User: The target is a dinitrogenase iron-molybdenum cofactor biosynthesis protein from Malaciobacter.

Target sequence: MKIVFTAINKSEDSLIDSRFGRASVLVVYDEDTKTKEFISNDESEGMSQGAGLQTAQKVLKINPDMIIIANAIGYKTLDVIKQTDIKVYIGAIDMTIDEAYKAFKNNKLKLQN

Starting antibody Fv: VH: EVQLQQSGPVLVKPGASVKISCKASGYTFTGHYMHWVRQSNGKSLEWIGRIDPRNGGTSYKHNFKDKASLTVDKSSSTAYMELHSLTSEDSAVYYCARGLLKYWGQGTTLTVSS VL: QAVVTQESALTTSPGETVTLTCRSSTGAITLTVLANWVQEKPDHLFTGLIAGTSYRVPGVPARFSGSLIGDKAALTITGAQTEDEAIYFCALLHNYHFVFGGGTKLTVL

The predicted pose of the binder on its target:
Amino acid sequence: MKIVFTAINKSEDSLIDSRFGRASVLVVYDEDTKTKEFISNDESEGMSQGAGLQTAQKVLKINPDMIIIANAIGYKTLDVIKQTDIKVYIGAIDMTIDEAYKAFKNNKLKLQN
Amino acid sequence: EVQLQQSGPVLVKPGASVKISCKASGYTFTGHYMHWVRQSNGKSLEWIGRIDPRNGGTSYKHNFKDKASLTVDKSSSTAYMELHSLTSEDSAVYYCARGLLKYWGQGTTLTVSS
Amino acid sequence: QAVVTQESALTTSPGETVTLTCRSSTGAITLTVLANWVQEKPDHLFTGLIAGTSYRVPGVPARFSGSLIGDKAALTITGAQTEDEAIYFCALLHNYHFVFGGGTKLTVL
Repeated sequence: MKIVFTAINKSEDSLIDSRFGRASVLVVYDEDTKTKEFISNDESEGMSQGAGLQTAQKVLKINPDMIIIANAIGYKTLDVIKQTDIKVYIGAIDMTIDEAYKAFKNNKLKLQN
Repeated sequence: EVQLQQSGPVLVKPGASVKISCKASGYTFTGHYMHWVRQSNGKSLEWIGRIDPRNGGTSYKHNFKDKASLTVDKSSSTAYMELHSLTSEDSAVYYCARGLLKYWGQGTTLTVSS
Repeated sequence: QAVVTQESALTTSPGETVTLTCRSSTGAITLTVLANWVQEKPDHLFTGLIAGTSYRVPGVPARFSGSLIGDKAALTITGAQTEDEAIYFCALLHNYHFVFGGGTKLTVL
């Protein structure tokens, strides 16, 4: 299973970014290989508007099974993702990447779509 | 190895109904939308509708709302499309396709002839 | 209703780069629209190539790429091969409905 997290930096112990569209880093976790790839999101972070849609396009190109994030995605961006198979889990507030993953495994996160 | 295996060709008279099957394998059936598409006259493609296998929720192109009925059987990982009140204009090759049209069935030829 | 327009036919040669385009009658294709590219080979063999504008389906050769260019969606084949001779359909996903283009017949000579 492939999972994308939003993170504030490229560290293994990074906190989840509170923002989706303007998140600093996308973290791609492959459960089968247990490896993480860290992808800068600087392009979207600096946008005056449309950051959510731009970040969603990057997520679509990665084609994960799900994303795990802190806060709900805005309605316009969520509507695009709902048309795909990608699941959106929210509620990873004040968590590290590993804490968010464990919260997902323990059914502590909420499915937004 | 995602596979979508469709039922065989069908020949029917006008006014009949038919049910086309699409058996899925090689992935988690409930994790992906199933779309239905037809190709008329061997050229143009038309999207008919989609079904969410988790809950049976459907969405149709407006002109197919009274023509097509989409269902699933989770236990057999099979999607179905029933076509109603058939006319010769419904003669086409019908396809199931998964997700964002990534994987396609082999097609089912429907011939409606008097 | 939206009409999706593609080139009816294009001719290229082995090794050339060719770009197929997909335009919507409702205006520029924005990030709220997901463009999908499907290949039809002889005997009604359909294969998904590009999904969600730029995701290359597993098993599709790396010479295929998808993007937005200006107001249009684009399928680019970098270094076309003779086996790429096929019909290519664009399907735009917007508001949960797909609209297909008329298809582009690509000839590789």

Reply: All structures and binding outcomes here are computed predictions, not assay measurements.

User: Numbering each chain sequentially, how's binding affected by heavy H32Y with heavy R54K?

Reply: Very negatively, in the prediction. Heavy H32, in CDR-H1, hydrogen-bonds to target D85, while heavy R54, in CDR-H2, only grazes target K87 and L111. The variant cannot be placed reliably. Losing the histidine's bond may matter, but neither replacement is tested alone.

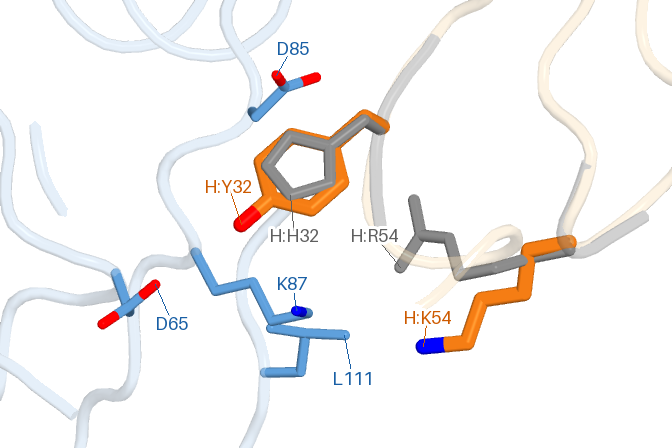
Heavy H32Y and R54K overlaid on the earlier pose near target D85 and K87, with old side chains gray, new ones orange and target residues blue. Throughout, dashed lines are the polar contacts of just the one model drawn; the discussion ignores those that don't recur across predictions.

User: In what direction, if any, would light G52M with light L93Y move binding?

Reply: Sharply downward, as modelled. Light G52, in CDR-L2, skims target Q57 and L60, and light L93, in CDR-L3, rests against target Q83. Both replacements add bulk, so crowding is possible, but no dependable pose emerges to show it.

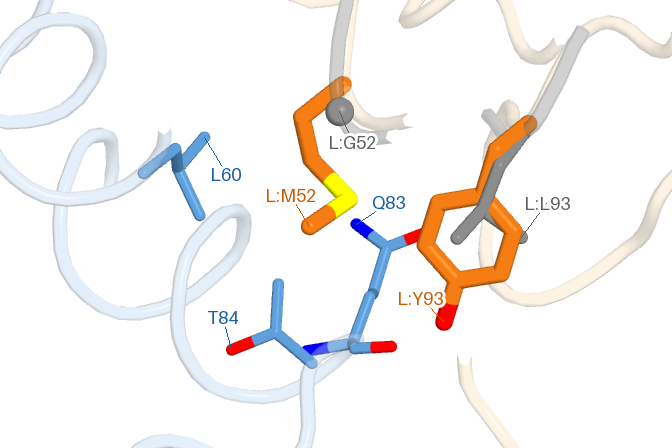
Light G52M and L93Y overlaid on the earlier pose, with target L60, Q83 and T84.

User: Can you tell me how binding shifts, if at all, with heavy G99S?

Reply: It is predicted to shift upward, making this the incumbent. The CDR-H3 glycine hardly reaches target D85, whereas serine hydrogen-bonds to it. A small hydroxyl suits that loop carboxylate, which probably explains the gain. Heavy L100 also settles against target T84, though light Y96 loses its bond to target D79.

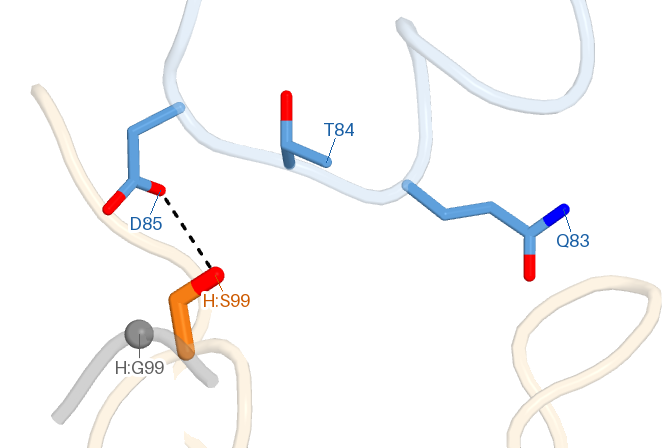
Heavy G99S with target Q83, T84 and D85.

User: Is light L34I an improvement or a regression over the incumbent?

Reply: A large predicted regression. In CDR-L1, either side chain meets target L60 and V80, a hydrophobic patch spanning two helices. Light Y55 loses its hydrogen bond to target N63, but the contacts hardly explain so large a drop. Isoleucine's branch near the backbone may fit poorly.

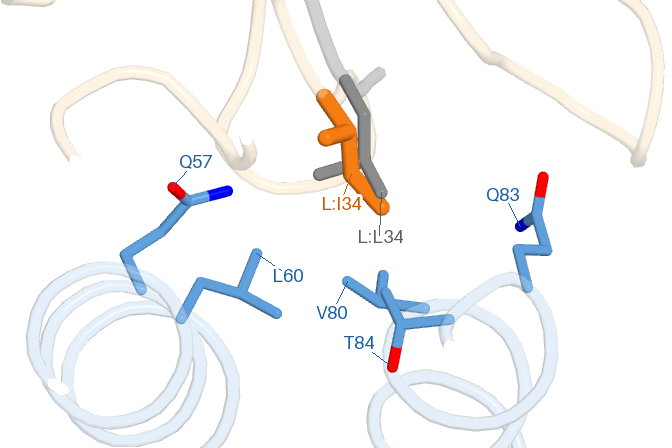
Light L34I with target L60, V80 and T84.

User: Are heavy G31Y, heavy L100F and light N95D together harmful or helpful?

Reply: Very harmful, the prediction suggests. In the incumbent, heavy G31 brushes target D85 and K87, heavy L100 leans on target T84, and light N95's backbone bonds to target Q83. The variant's placement is uncertain, so the added rings and the new charge cannot be judged separately.

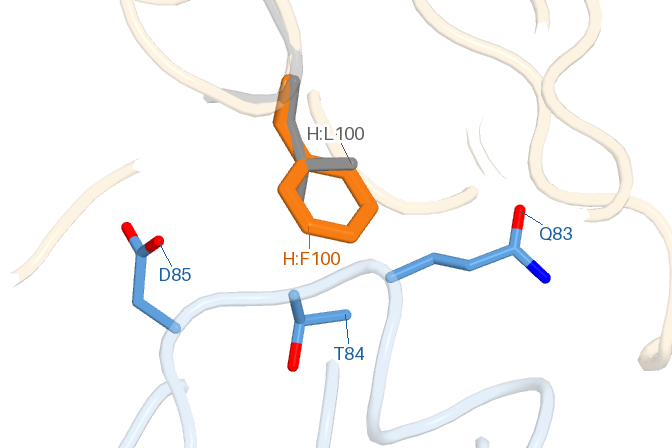
Heavy L100F overlaid on the earlier pose, with target Q83, T84 and D85.

User: Is binding impaired by light G52L with light T53V?

Reply: Yes, severely, by the prediction. Light G52's backbone now hydrogen-bonds to target Q57, which light T53 just grazes. Both replacements make CDR-L2 greasier beside that polar residue, but without a trustworthy pose the cause stays open.

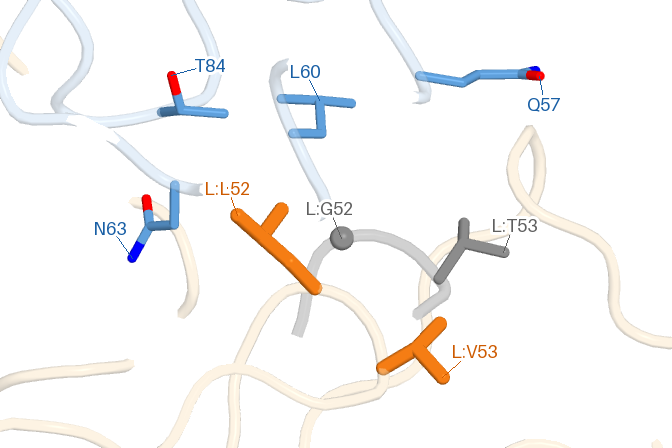
Light G52L and T53V with target Q57, L60 and N63.

User: How's binding affected by light N95T?

Reply: Very negatively, as computed, and the binding geometry becomes uncertain. Light N95 bonds to target Q83 through its backbone, which threonine also has, so contacts alone don't explain this. Asparagine may support a CDR-L3 shape that threonine cannot.

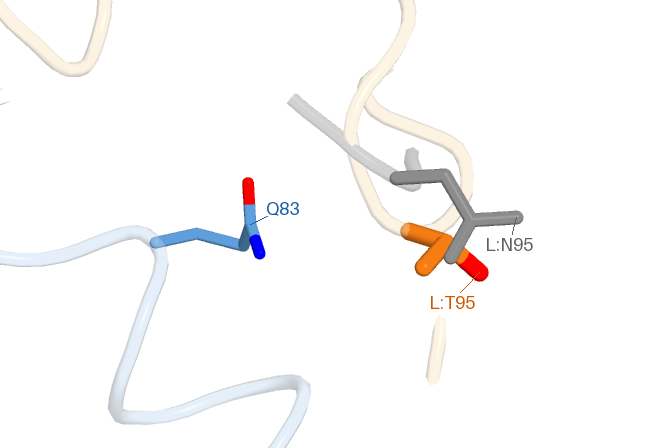
Light N95T with target Q83.

User: Which way, if any, would heavy G31R, H32K and Y33Q move binding?

Reply: Upward, in the prediction, and all three join the incumbent. Heavy R31, like the glycine, makes only glancing contact. Heavy K32 stays against target D85 without histidine's hydrogen bond. Heavy Y33 bonds to target K82's backbone and lies against Q83; heavy Q33 instead bonds to target T84's backbone and, through its own backbone, to D85. Positive charge near D85 and an amide facing exposed backbone are both plausible benefits, but neither is isolated.

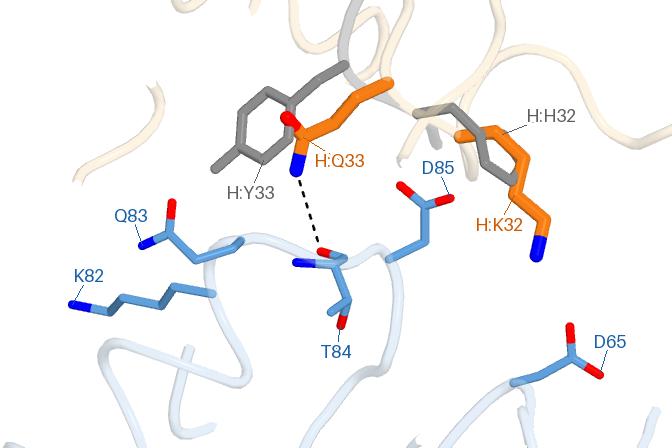
Heavy Y33Q and H32K with target K82, Q83, T84 and D85.

User: How does binding shift, if at all, with heavy K102T?

Reply: It doesn't shift appreciably in the model, so lysine stays. Threonine gives up this CDR-H3 position's hydrogen bond to target N63. Light Y55 also loses its bond to N63, while gaining contact with target I62. Those bonds seem dispensable.

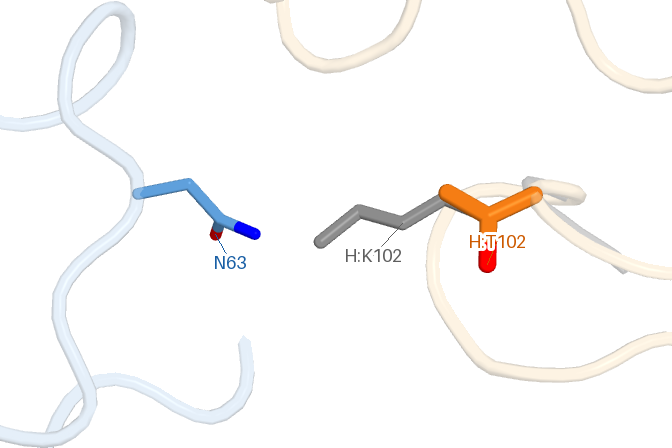
Heavy K102T with target N63.

User: Is heavy D52K with light G52Q an improvement or a regression?

Reply: A predicted improvement, and both carry forward. Light Q52 trades glycine's backbone bond to target Q57 for hydrogen bonds to target N63 and the backbone of L60, while also lying against L60. Glutamine's length and polar tip seem suited to this helix end. In CDR-H2, heavy D52 has no stable contact, and lysine merely grazes target K82.

Heavy Q33 gains bonds to target D85 and Q83's backbone, while heavy K32 leaves D85, and heavy K102 and light Y55 lose their bonds to N63. The contacts point toward light Q52, but the credit belongs to the pair.

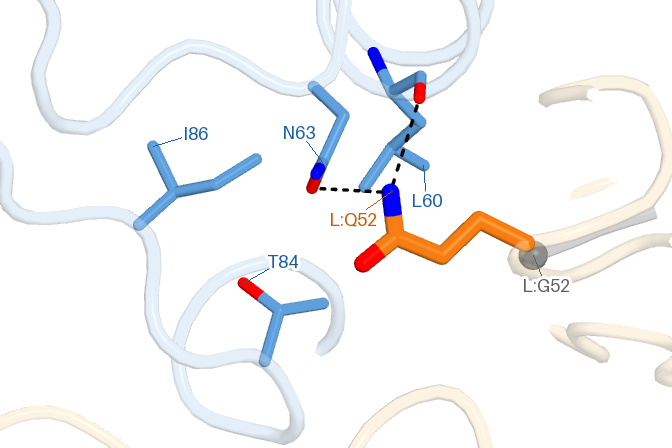
Light G52Q with target L60, N63 and T84.

User: Are light Q52L, T53L and Y96K together harmful or helpful?

Reply: Very harmful, as modelled. Light L52 still touches target L60 and reaches T84, but cannot make glutamine's hydrogen bonds. Light position 53 skims target Q57 either way. Light Y96 bonds to target D79 and lies along D79, K82 and Q83, whereas lysine keeps only the backbone bond to Q83. Heavy Q33 and light N95 also lose bonds to Q83, so several losses may contribute.

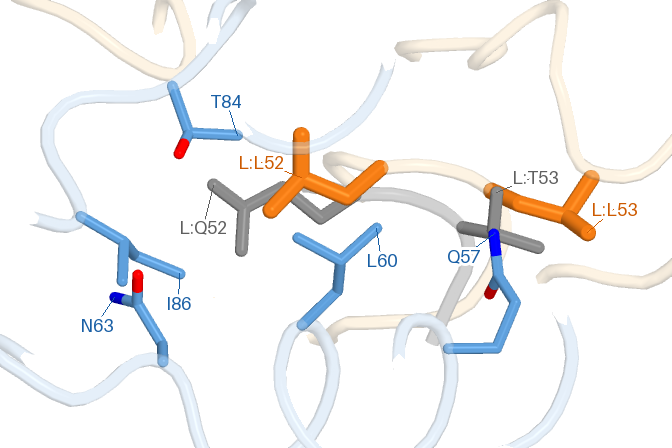
Light Q52L and T53L with target Q57, L60 and N63.

User: Is binding impaired by light L93D?

Reply: Yes, heavily, in the prediction, and no reliable pose remains. Leucine offers target Q83 a nonpolar surface. Aspartate is shorter and charged, and may be costly to bury there.

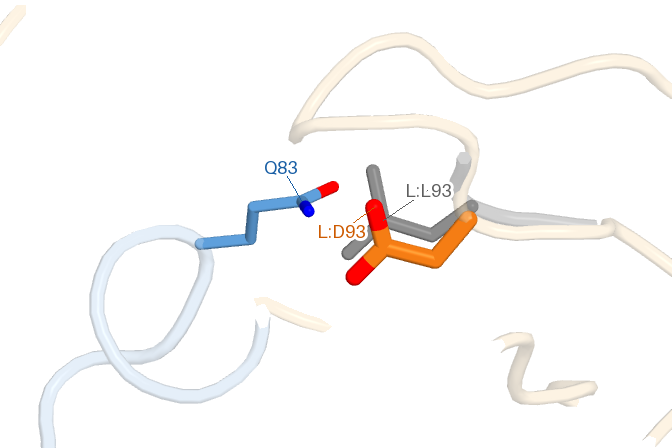
Light L93D overlaid on the earlier pose, with target Q83.

User: How's binding affected by heavy Q33Y with light T32A and light Y96F?

Reply: Negatively, as computed. Heavy Y33 keeps only its backbone bond to target D85, losing glutamine's other bonds. Light T32 contacts target L53 and V80, whereas alanine scarcely reaches V80. Light F96 stays against target K82 and Q83 but lacks the hydroxyl to bond with D79. A new bond from heavy R50 to target Q83's backbone apparently fails to offset the combined losses.

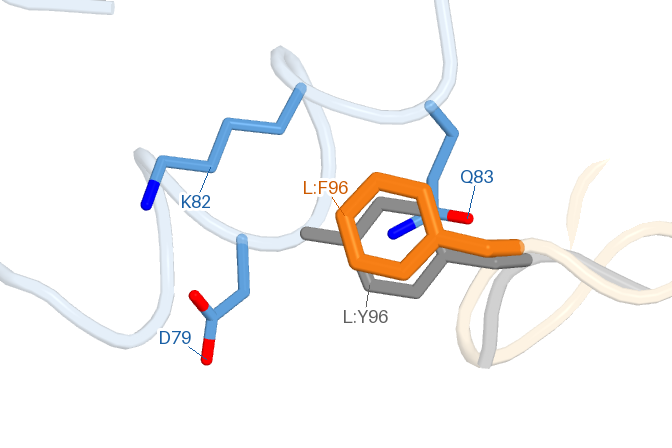
Light Y96F with target D79, K82 and Q83.

User: In what direction, if any, would light L34R move binding?

Reply: Steeply downward, by the prediction. Arginine keeps leucine's contact with target L60 but not V80. Light T32 also leaves V80, and light Q52 loses its bonds to target L60 and N63. A long, charged side chain probably disrupts this hydrophobic patch and its surroundings.

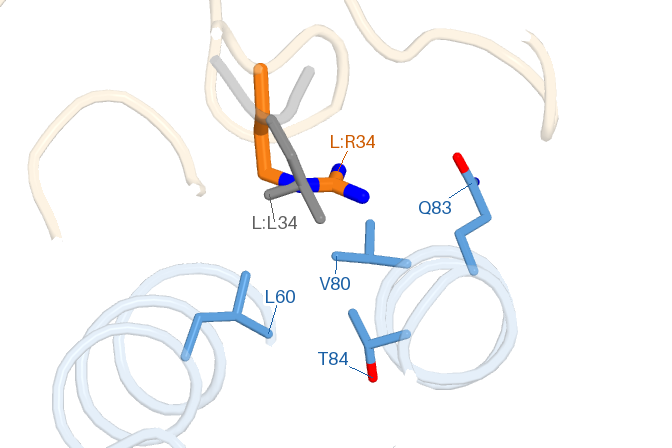
Light L34R with target L60, V80 and T84.

User: How does binding shift, if at all, with light L34M?

Reply: It is predicted to hold about level, so leucine stays. Methionine preserves the contacts with target L60 and V80 and adds T84, while light L93 loses touch with target Q83. Given isoleucine's and arginine's results, this spot seems to need both nonpolar character and a suitable shape.

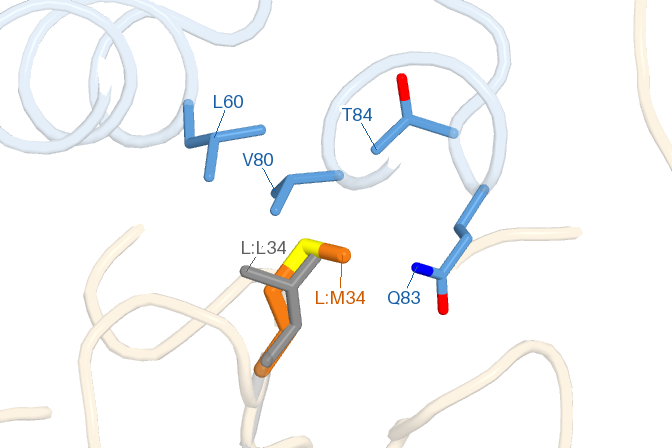
Light L34M with target L60, V80 and T84.

User: Which design is best overall?

Reply: The incumbent, carrying heavy G31R, H32K, Y33Q, D52K and G99S plus light G52Q. It has a confidently modelled interface and is predicted to bind far better than the start.

Final sequence: VH: EVQLQQSGPVLVKPGASVKISCKASGYTFTRKQMHWVRQSNGKSLEWIGRIKPRNGGTSYKHNFKDKASLTVDKSSSTAYMELHSLTSEDSAVYYCARSLLKYWGQGTTLTVSS VL: QAVVTQESALTTSPGETVTLTCRSSTGAITLTVLANWVQEKPDHLFTGLIAQTSYRVPGVPARFSGSLIGDKAALTITGAQTEDEAIYFCALLHNYHFVFGGGTKLTVL

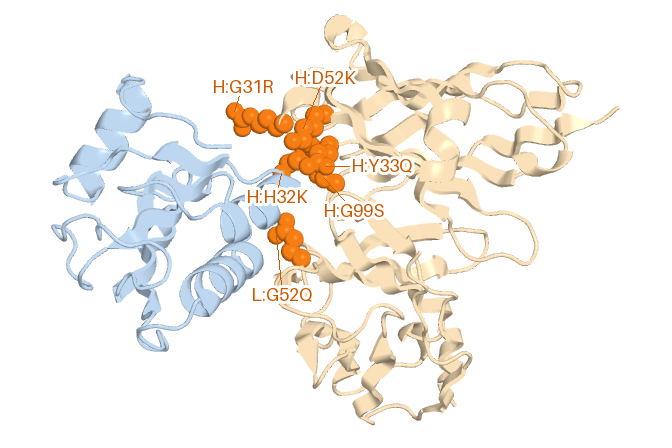
The final complex, with the target pale blue, the binder pale orange and side chains that differ from the start as orange spheres.

User: What does this target want from a binder?

Reply: The predictions favor hydrogen-bonding side chains around a hydrophobic center. Target Q83 to D85 suit serine at heavy 99 and probably glutamine at heavy 33. Target L60 and V80 suit leucine or methionine at light 34, with light L31 and T32 covering target L53. Glutamine at light 52 appears to suit target L60's backbone and N63. Along target D79 to Q83, they favor keeping light L93, N95 and Y96, while heavy K102 seems replaceable.

They disfavor isoleucine or arginine at light 34, aspartate at light 93 and threonine at light 95. Nonpolar replacements at light 52 and changes to light Y96 also look risky, though these appear only alongside other replacements.